# Designing a minibinder against a plasmid maintenance killer protein

The target is a plasmid maintenance system killer protein from Micrococcaceae, or possibly one domain of it.

Target sequence: MDVSFSSSKLEKVLTSDRELKKKYQMQWVPKIKMRLKELEIAETLEELRHGPGHWHPLTGNLAPMWAGEISGNFRMLVTPGPGGDAAEVTAVTVEDIDDYH

Starting binder, 93 residues: MDERIEKIIKRLKEVVEKLGASELIYEGLAIVLVGAYPKKITEKKIEFLKEIIEELEDFKDLKELGEKLLKKLENGDTNVAELFEEFFEEVEQ

Co-folded model of the target and the binder:
Amino acid sequence: MDVSFSSSKLEKVLTSDRELKKKYQMQWVPKIKMRLKELEIAETLEELRHGPGHWHPLTGNLAPMWAGEISGNFRMLVTPGPGGDAAEVTAVTVEDIDDYH
Amino acid sequence: MDERIEKIIKRLKEVVEKLGASELIYEGLAIVLVGAYPKKITEKKIEFLKEIIEELEDFKDLKELGEKLLKKLENGDTNVAELFEEFFEEVEQ
């Protein structure tokens, strides 16, 4: 899919191996890279639902974002681009990596 | 998604762990498998599978699986479930 970032600062951190390793625990870095790769190579948002990242839509205040797993408590959050149904969405914006306790 | 493919993804995780390969290898193969079924694979997914295969030098059985999968996908064959099922049976022997 087309992958954008909510800010240039976030993009710089998440697309630089050096910056990733400075900000996140070492065991999370390969998972963050895998979630980003999953977003990049998936054709539609619906494809992520069936993948190893356990991507799923969020409800409430966090709708319409989707979350993908990095570590038990940490998730990558994305906002779907235009398209209505997940099978028609071909773009996402990466919003954050956040801890859900 | 097809129940057959869901079963294969679950079994793939178990087999990759049993063979001593990393969880990242499992995730890479699962991403390719989900992306191929039931439709024609993209160039991005083929290139990603080639990267995974390069990391499999120490896992001869998984490397052979990856190479067979690559050949099927490059020929436009999206019926990959049988390949994985046969592989699981061979590993269990």

The target's site combines nonpolar Pro30, Met34, Ile41 and Pro52 with basic Lys31, Arg35 and Lys37, acidic Glu38, Glu40, Glu43 and Glu47, and a loop histidine, His50. From here on, target residues are labelled as such; all others belong to the binder.

However plausible, the structures and binding effects described here are computed, not measured. Each design is made from, and compared with, the reference: the best design so far, initially the starting binder.

## Helix 2 and the adjoining loop

Q: Design 1 is Tyr26→Trp/Glu27→Gln. Both original residues touch target Pro52, and Glu27 also meets target Met34 and forms salt bridges with target Lys31 and Arg35. What happens?

A: Predicted binding is weaker. The packing at both positions survives and Gln27 hydrogen-bonds to target Arg35, but a neutral amide cannot form salt bridges, which probably explains the loss.

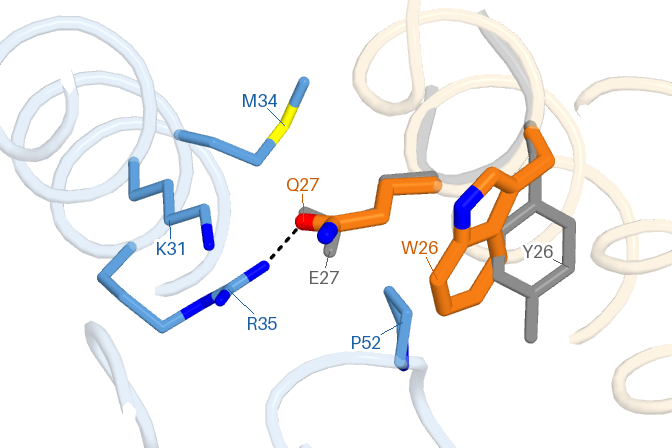
Tyr26→Trp/Glu27→Gln near target Lys31, Met34, Arg35 and Pro52, with old side chains gray, new ones orange and target residues blue. In every panel, a dashed line is a polar contact in that particular model; a bond that most other predictions lack is treated as absent in the text.

Q: Lys39, in the loop, grazes target Glu43 and Glu47, while Gly66 in helix 4 has no steady target contact. How does design 2, Lys39→Gly/Gly66→Ala, fare?

A: The modelled interface improves, making this the reference. Neither new residue contacts the target, though Lys44 trades packing against target Ile41 for a hydrogen bond to the backbone of target Glu40. Glycine may relax the loop, or alanine may stabilize its helix.

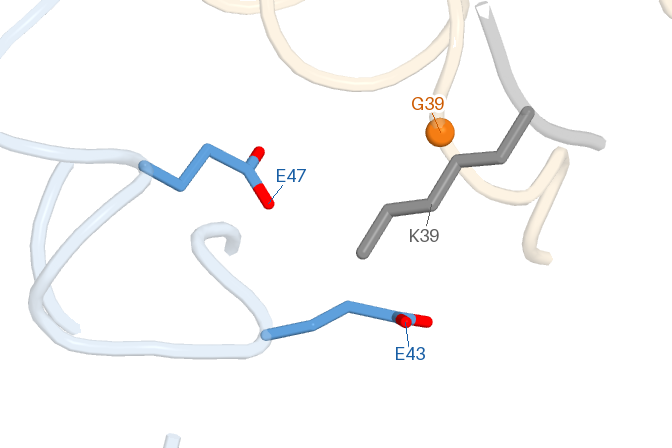
Lys39→Gly beside target Glu43 and Glu47.

Q: Design 3 is Gly28→Ile/Lys40→Glu. Gly28 scarcely reaches target Met34, and loop residue Lys40 rests against target Glu43. What follows?

A: Predicted binding is much weaker. Ile28 packs against target Met34, while Glu40 only brushes target Glu43. Crowding at the former glycine or repulsion between the acids could be responsible.

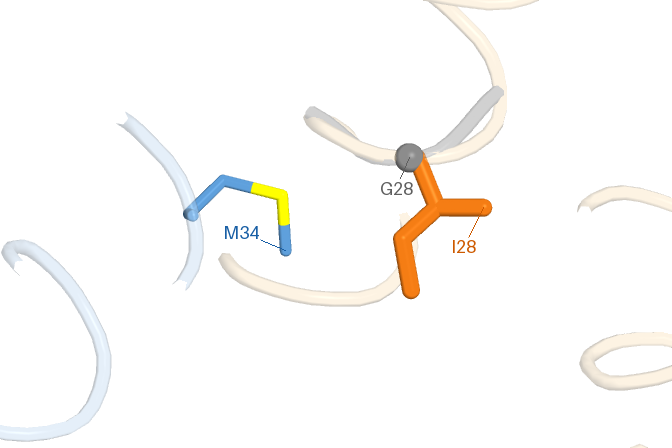
Gly28→Ile beside target Met34.

Q: Glu27 pairs with target Lys31 and Arg35; a helical turn away, Ile31 lies against target Met34, Glu38, Ile41 and Pro52. What does design 4, Glu27→Lys/Ile31→Met, do?

A: The modelled interface deteriorates sharply. The binder cannot be placed reliably, so its contacts are unknown. Repulsion between Lys27 and the target's basic pair is a plausible cause.

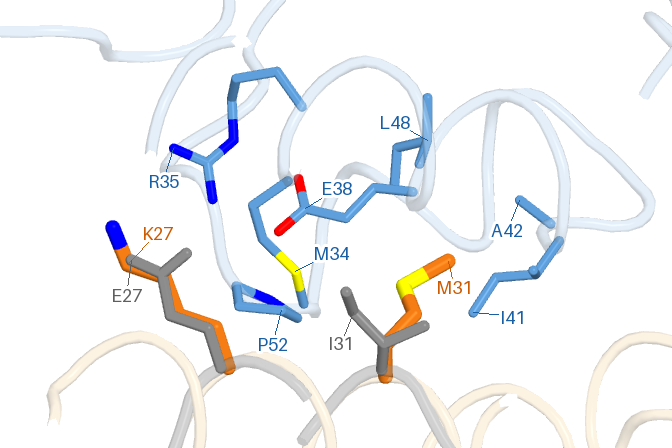
Glu27→Lys/Ile31→Met with target Met34, Arg35, Glu38, Ile41 and Pro52.

Q: Design 5, Leu24→Asp/Lys40→Ala, replaces a leucine touching target Pro30 and Met34 and the lysine on target Glu43. What is the effect?

A: Predicted binding weakens. Asp24 retains only target Met34, and Ala40 makes no lasting contact. A carboxylate probably suits this nonpolar patch poorly.

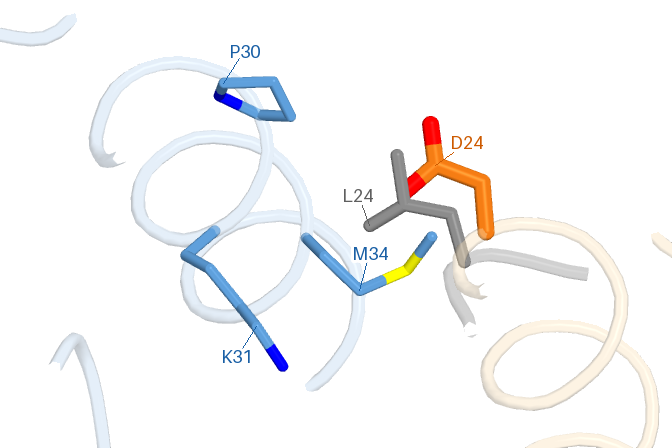
Leu24→Asp near target Pro30, Lys31 and Met34.

Q: Within the loop, Lys40 touches target Glu43, whereas the binder's Ile41 has no steady target partner. What about design 6, Lys40→Arg/Ile41→Pro?

A: Predicted binding is essentially unchanged, and the reference stays. Neither new residue holds onto the target, and Lys44 regains target Ile41. The Lys40 contact seems dispensable.

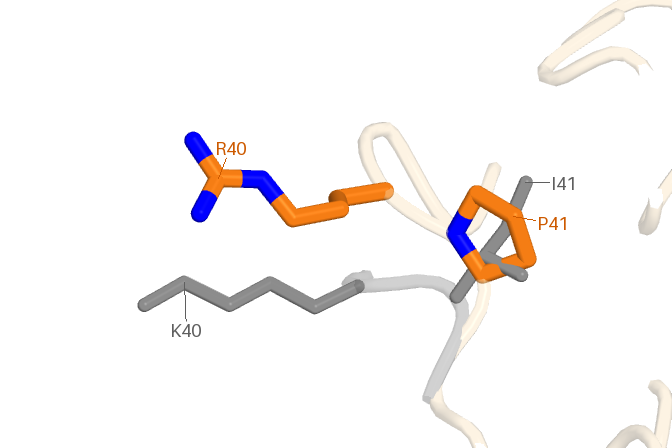
Lys40→Arg/Ile41→Pro, with the old binder laid onto the new pose and no target residue near enough to draw.

Q: Design 7 is Ile31→Gln/Val34→Glu. Ile31 meets target Met34, Glu38, Ile41 and Pro52, and Val34 meets target Glu47 and His50. How does it compare?

A: The modelled interface deteriorates greatly. Gln31 loses target Met34, Glu34 loses target Glu47, and Glu27 now sits near the like-charged target Glu38. Burying polar groups and adding an acid beside target acids are both likely costs.

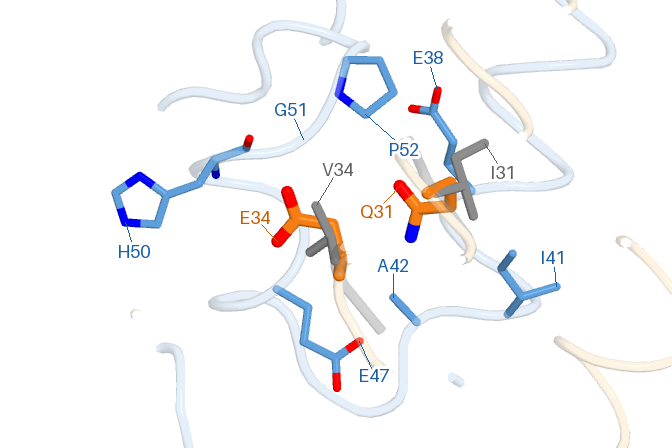
Ile31→Gln/Val34→Glu among target Glu38, Ile41, Glu47, His50 and Pro52.

Q: With Leu24 on target Pro30 and Met34, and Lys40 on target Glu43, what comes of design 8, Leu24→Ile/Lys40→Gln?

A: Weaker binding is predicted. Ile24 keeps only target Pro30, Gln40 has no steady contact, and Lys44 loses its hydrogen bond to the target. Isoleucine branches nearer the backbone, so it may span this patch less well than leucine.

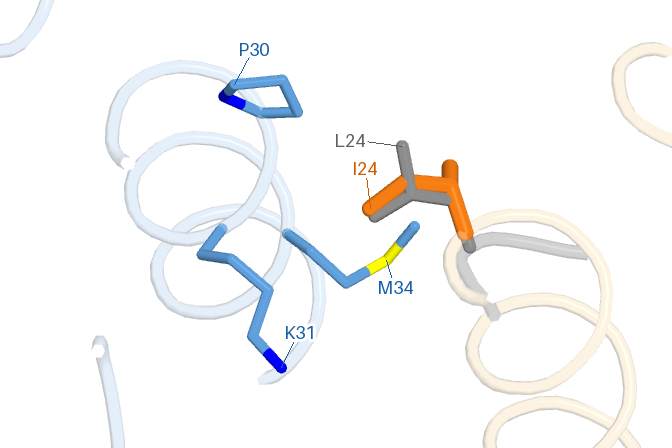
Leu24→Ile near target Pro30, Lys31 and Met34.

## Helix 3 and the target's acidic patch

Q: Design 9 is Gly35→Asn/Phe48→Trp. Gly35 skims target Glu47, and Phe48 in helix 3 leans on target Lys37 and Ile41. What results?

A: Predicted binding stays about level, so the reference is retained. Asn35 packs against target Glu47 and Trp48 adds target Met34, but Lys45 loses its salt bridge to target Glu47. The gains and the loss may cancel.

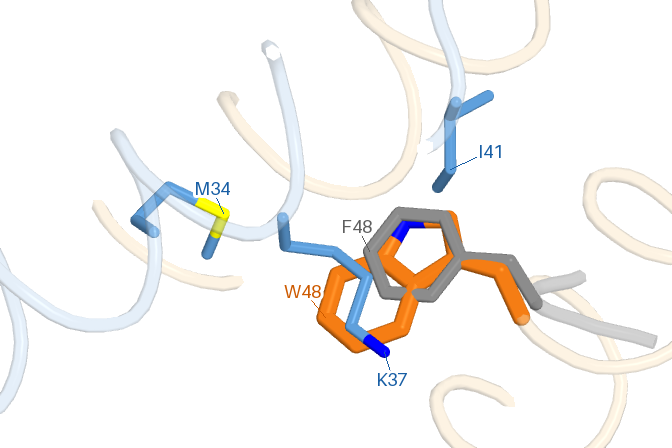
Phe48→Trp beside target Met34, Lys37 and Ile41.

Q: Pro38, at the end of helix 2, lacks a steady target contact, and Lys40 touches target Glu43. How does design 10, Pro38→Phe/Lys40→Ser, do?

A: Predicted binding is stronger, and this becomes the reference. Phe38 packs against target His50, which Met1 releases. Ser40 hydrogen-bonds to target Glu43 and Glu47, and Lys45 to the backbone of target Ile41. Both the ring packing and a short hydroxyl donor beside two carboxylates may help.

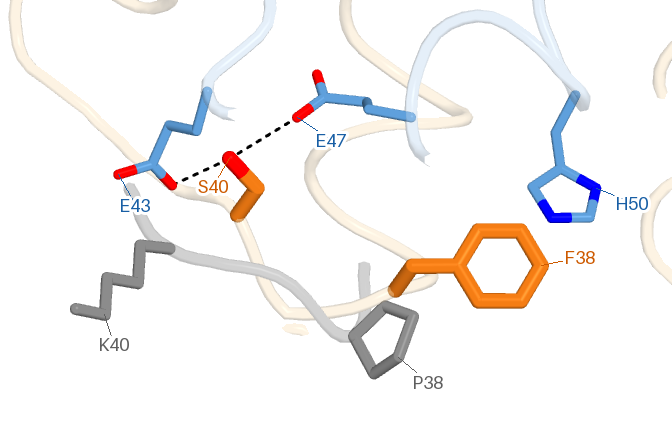
Pro38→Phe/Lys40→Ser with target Glu43, Glu47 and His50.

## Around target Met34 and the His50–Pro52 loop

Q: Design 11 is Glu27→Val/Phe48→Ile. Glu27 bridges target Lys31 and Arg35, and Phe48 now covers target Met34, Lys37 and Ile41. What happens?

A: The modelled interface deteriorates severely, and the binder shifts position. Val27 touches target Met34, Glu38 and Pro52 without salt bridges, and Ile48 keeps only target Ile41. Lost charge pairing and reduced nonpolar coverage probably both contribute.

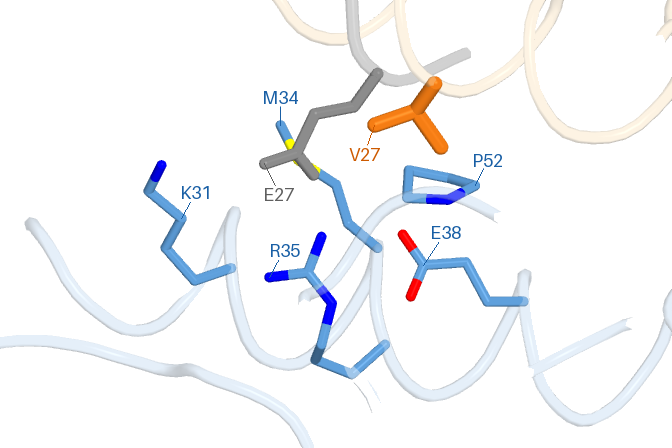
Glu27→Val among target Lys31, Met34, Arg35, Glu38 and Pro52.

Q: Ile31 contacts target Met34, Glu38, Ile41 and Pro52, while Gly35 just reaches target Glu47. What does design 12, Ile31→Phe/Gly35→Lys, bring?

A: Far weaker binding is predicted. Phe31 exchanges target Met34 for target Ala42, and Lys35 hydrogen-bonds to the backbone of target Glu47. Glu27 approaches the acidic target Glu38, and Ser40 loses its bond to target Glu43. The added bulk may unseat helix 2.

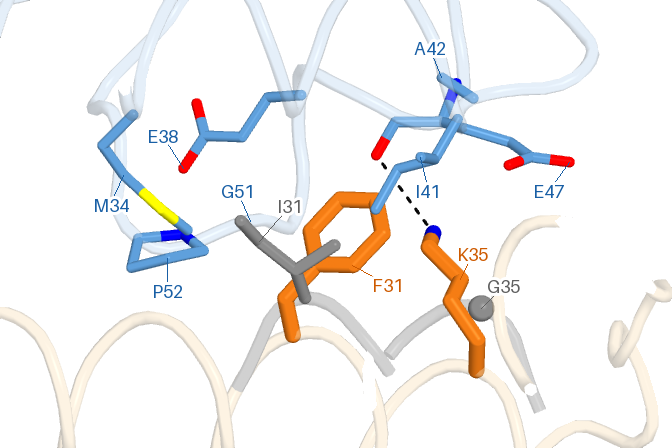
Ile31→Phe/Gly35→Lys near target Met34, Glu38, Ile41, Ala42 and Glu47.

Q: Design 13, Ala30→Glu/Phe48→Leu, changes an alanine on target Pro52 and the ring on target Met34, Lys37 and Ile41. What is the outcome?

A: The modelled interface deteriorates. Glu30 touches target Gly51 and Pro52, and Glu51 gains a salt bridge with target Lys37, but Leu48 reaches only target Ile41. Leucine may cover too little of this surface.

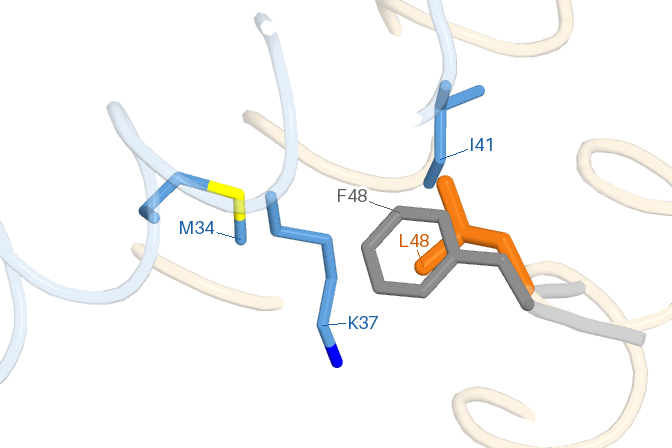
Phe48→Leu beside target Met34, Lys37 and Ile41.

Q: Tyr26 rests on target Pro52, and Phe48 on target Met34, Lys37 and Ile41. How about design 14, Tyr26→Arg/Phe48→Tyr?

A: Predicted binding is weaker. Arg26 leaves target Pro52 and lies near target Lys31, while Tyr48 and Ile31 both miss target Met34. Repulsion between the positive charges or an awkward hydroxyl could explain it.

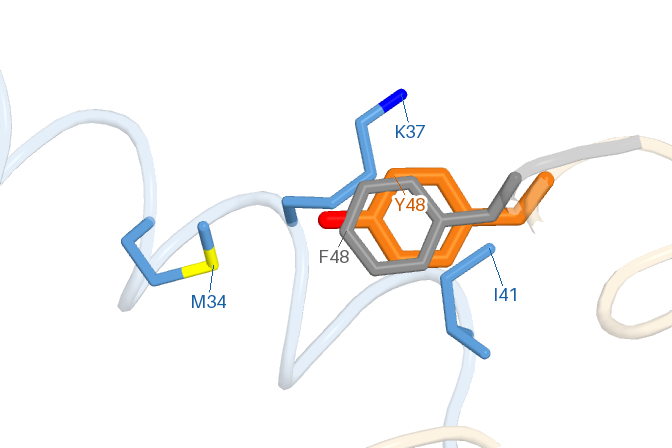
Phe48→Tyr beside target Met34, Lys37 and Ile41.

Q: Design 15 is Glu27→Tyr/Lys44→His. Glu27 pairs with target Lys31 and Arg35, and Lys44 lightly touches target Glu40 and Ile41. What follows?

A: Predicted binding weakens substantially. Tyr27 packs against target Met34, Arg35 and Pro52, and His44 against target Ile41. Both salt bridges vanish, as does the one from Glu23 to target Lys31. Packing apparently cannot replace them.

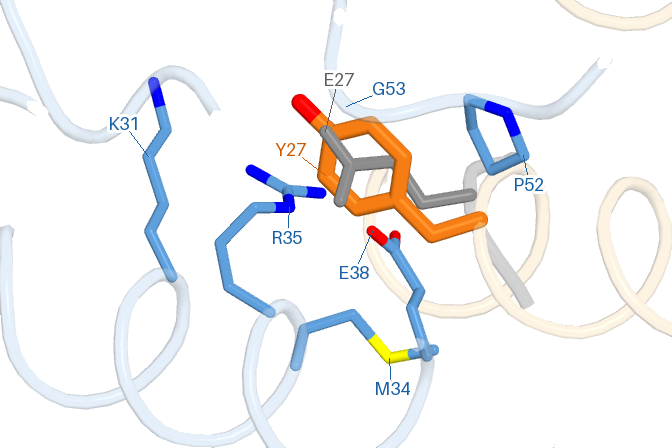
Glu27→Tyr among target Lys31, Met34, Arg35 and Pro52.

Q: Design 16, Glu27→Pro/Phe38→Tyr, alters the same salt-bridging acid and the ring on target His50. How does it fare?

A: The modelled interface deteriorates markedly. Tyr38 still meets target His50, and Pro27 target Met34 and Pro52, but the salt bridges from positions 23 and 27 disappear. That loss is the likely cause, and proline may also distort helix 2.

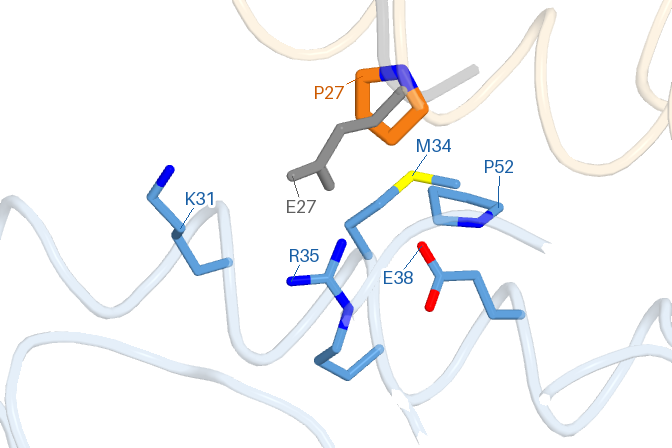
Glu27→Pro among target Lys31, Met34, Arg35 and Pro52.

Q: Ile9 in helix 1 has no steady target contact, whereas Ile31 touches target Met34, Glu38, Ile41 and Pro52. What does design 17, Ile9→Lys/Ile31→Ala, do?

A: The modelled interface improves, and both substitutions are kept. Lys9 hydrogen-bonds to the backbone of target His50, and Ala31 retains only target Pro52. Ser40 gains packing against target Glu43, and Lys44 against target Glu40. The new bond may help, or alanine may let the helices settle closer; their effects cannot be separated.

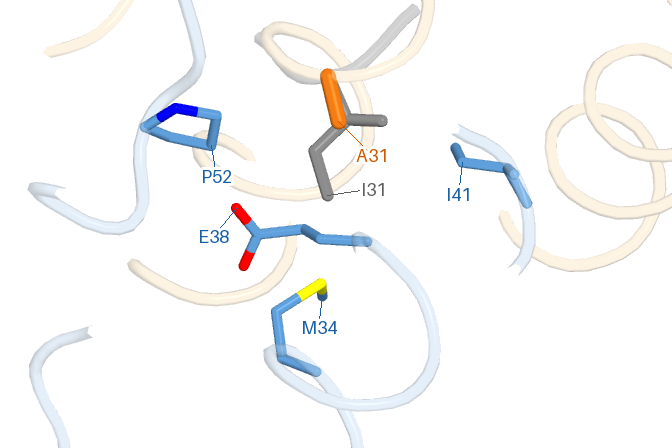
Ile31→Ala near target Met34, Glu38, Ile41 and Pro52.

## The whole interface

Design 17 is the best overall, with far stronger predicted binding than the start. It carries Ile9→Lys/Ile31→Ala/Pro38→Phe/Lys39→Gly/Lys40→Ser/Gly66→Ala, and its interface is modelled with confidence.

Final sequence: MDERIEKIKKRLKEVVEKLGASELIYEGLAAVLVGAYFGSITEKKIEFLKEIIEELEDFKDLKELAEKLLKKLENGDTNVAELFEEFFEEVEQ

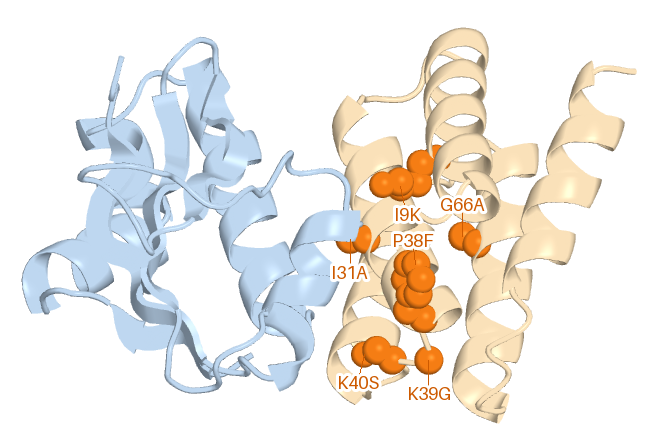
The final complex, with the target pale blue, the binder pale orange and side chains that differ from the start as orange spheres.

Because substitutions come in pairs, preferences at single positions are inferences. The predictions most consistently favor glutamate at binder position 27, facing target Lys31 and Arg35 and supported by Glu23. They also favor Leu24 across target Pro30 and Met34, and Phe48 over target Met34, Lys37 and Ile41, where tryptophan seems tolerated.

Elsewhere, the preferred model places a small hydrogen-bond donor, Ser40, by target Glu43 and Glu47, with positive Lys45 pairing with the latter. Aromatic Phe38 and the long donor Lys9 engage target His50. Alanine suffices at position 31.

The predictions argue against replacing Glu27, putting like charges together, or using an aliphatic side chain at 48. They also disfavor designs with isoleucine at 28, or with methionine, glutamine or phenylalanine at 31.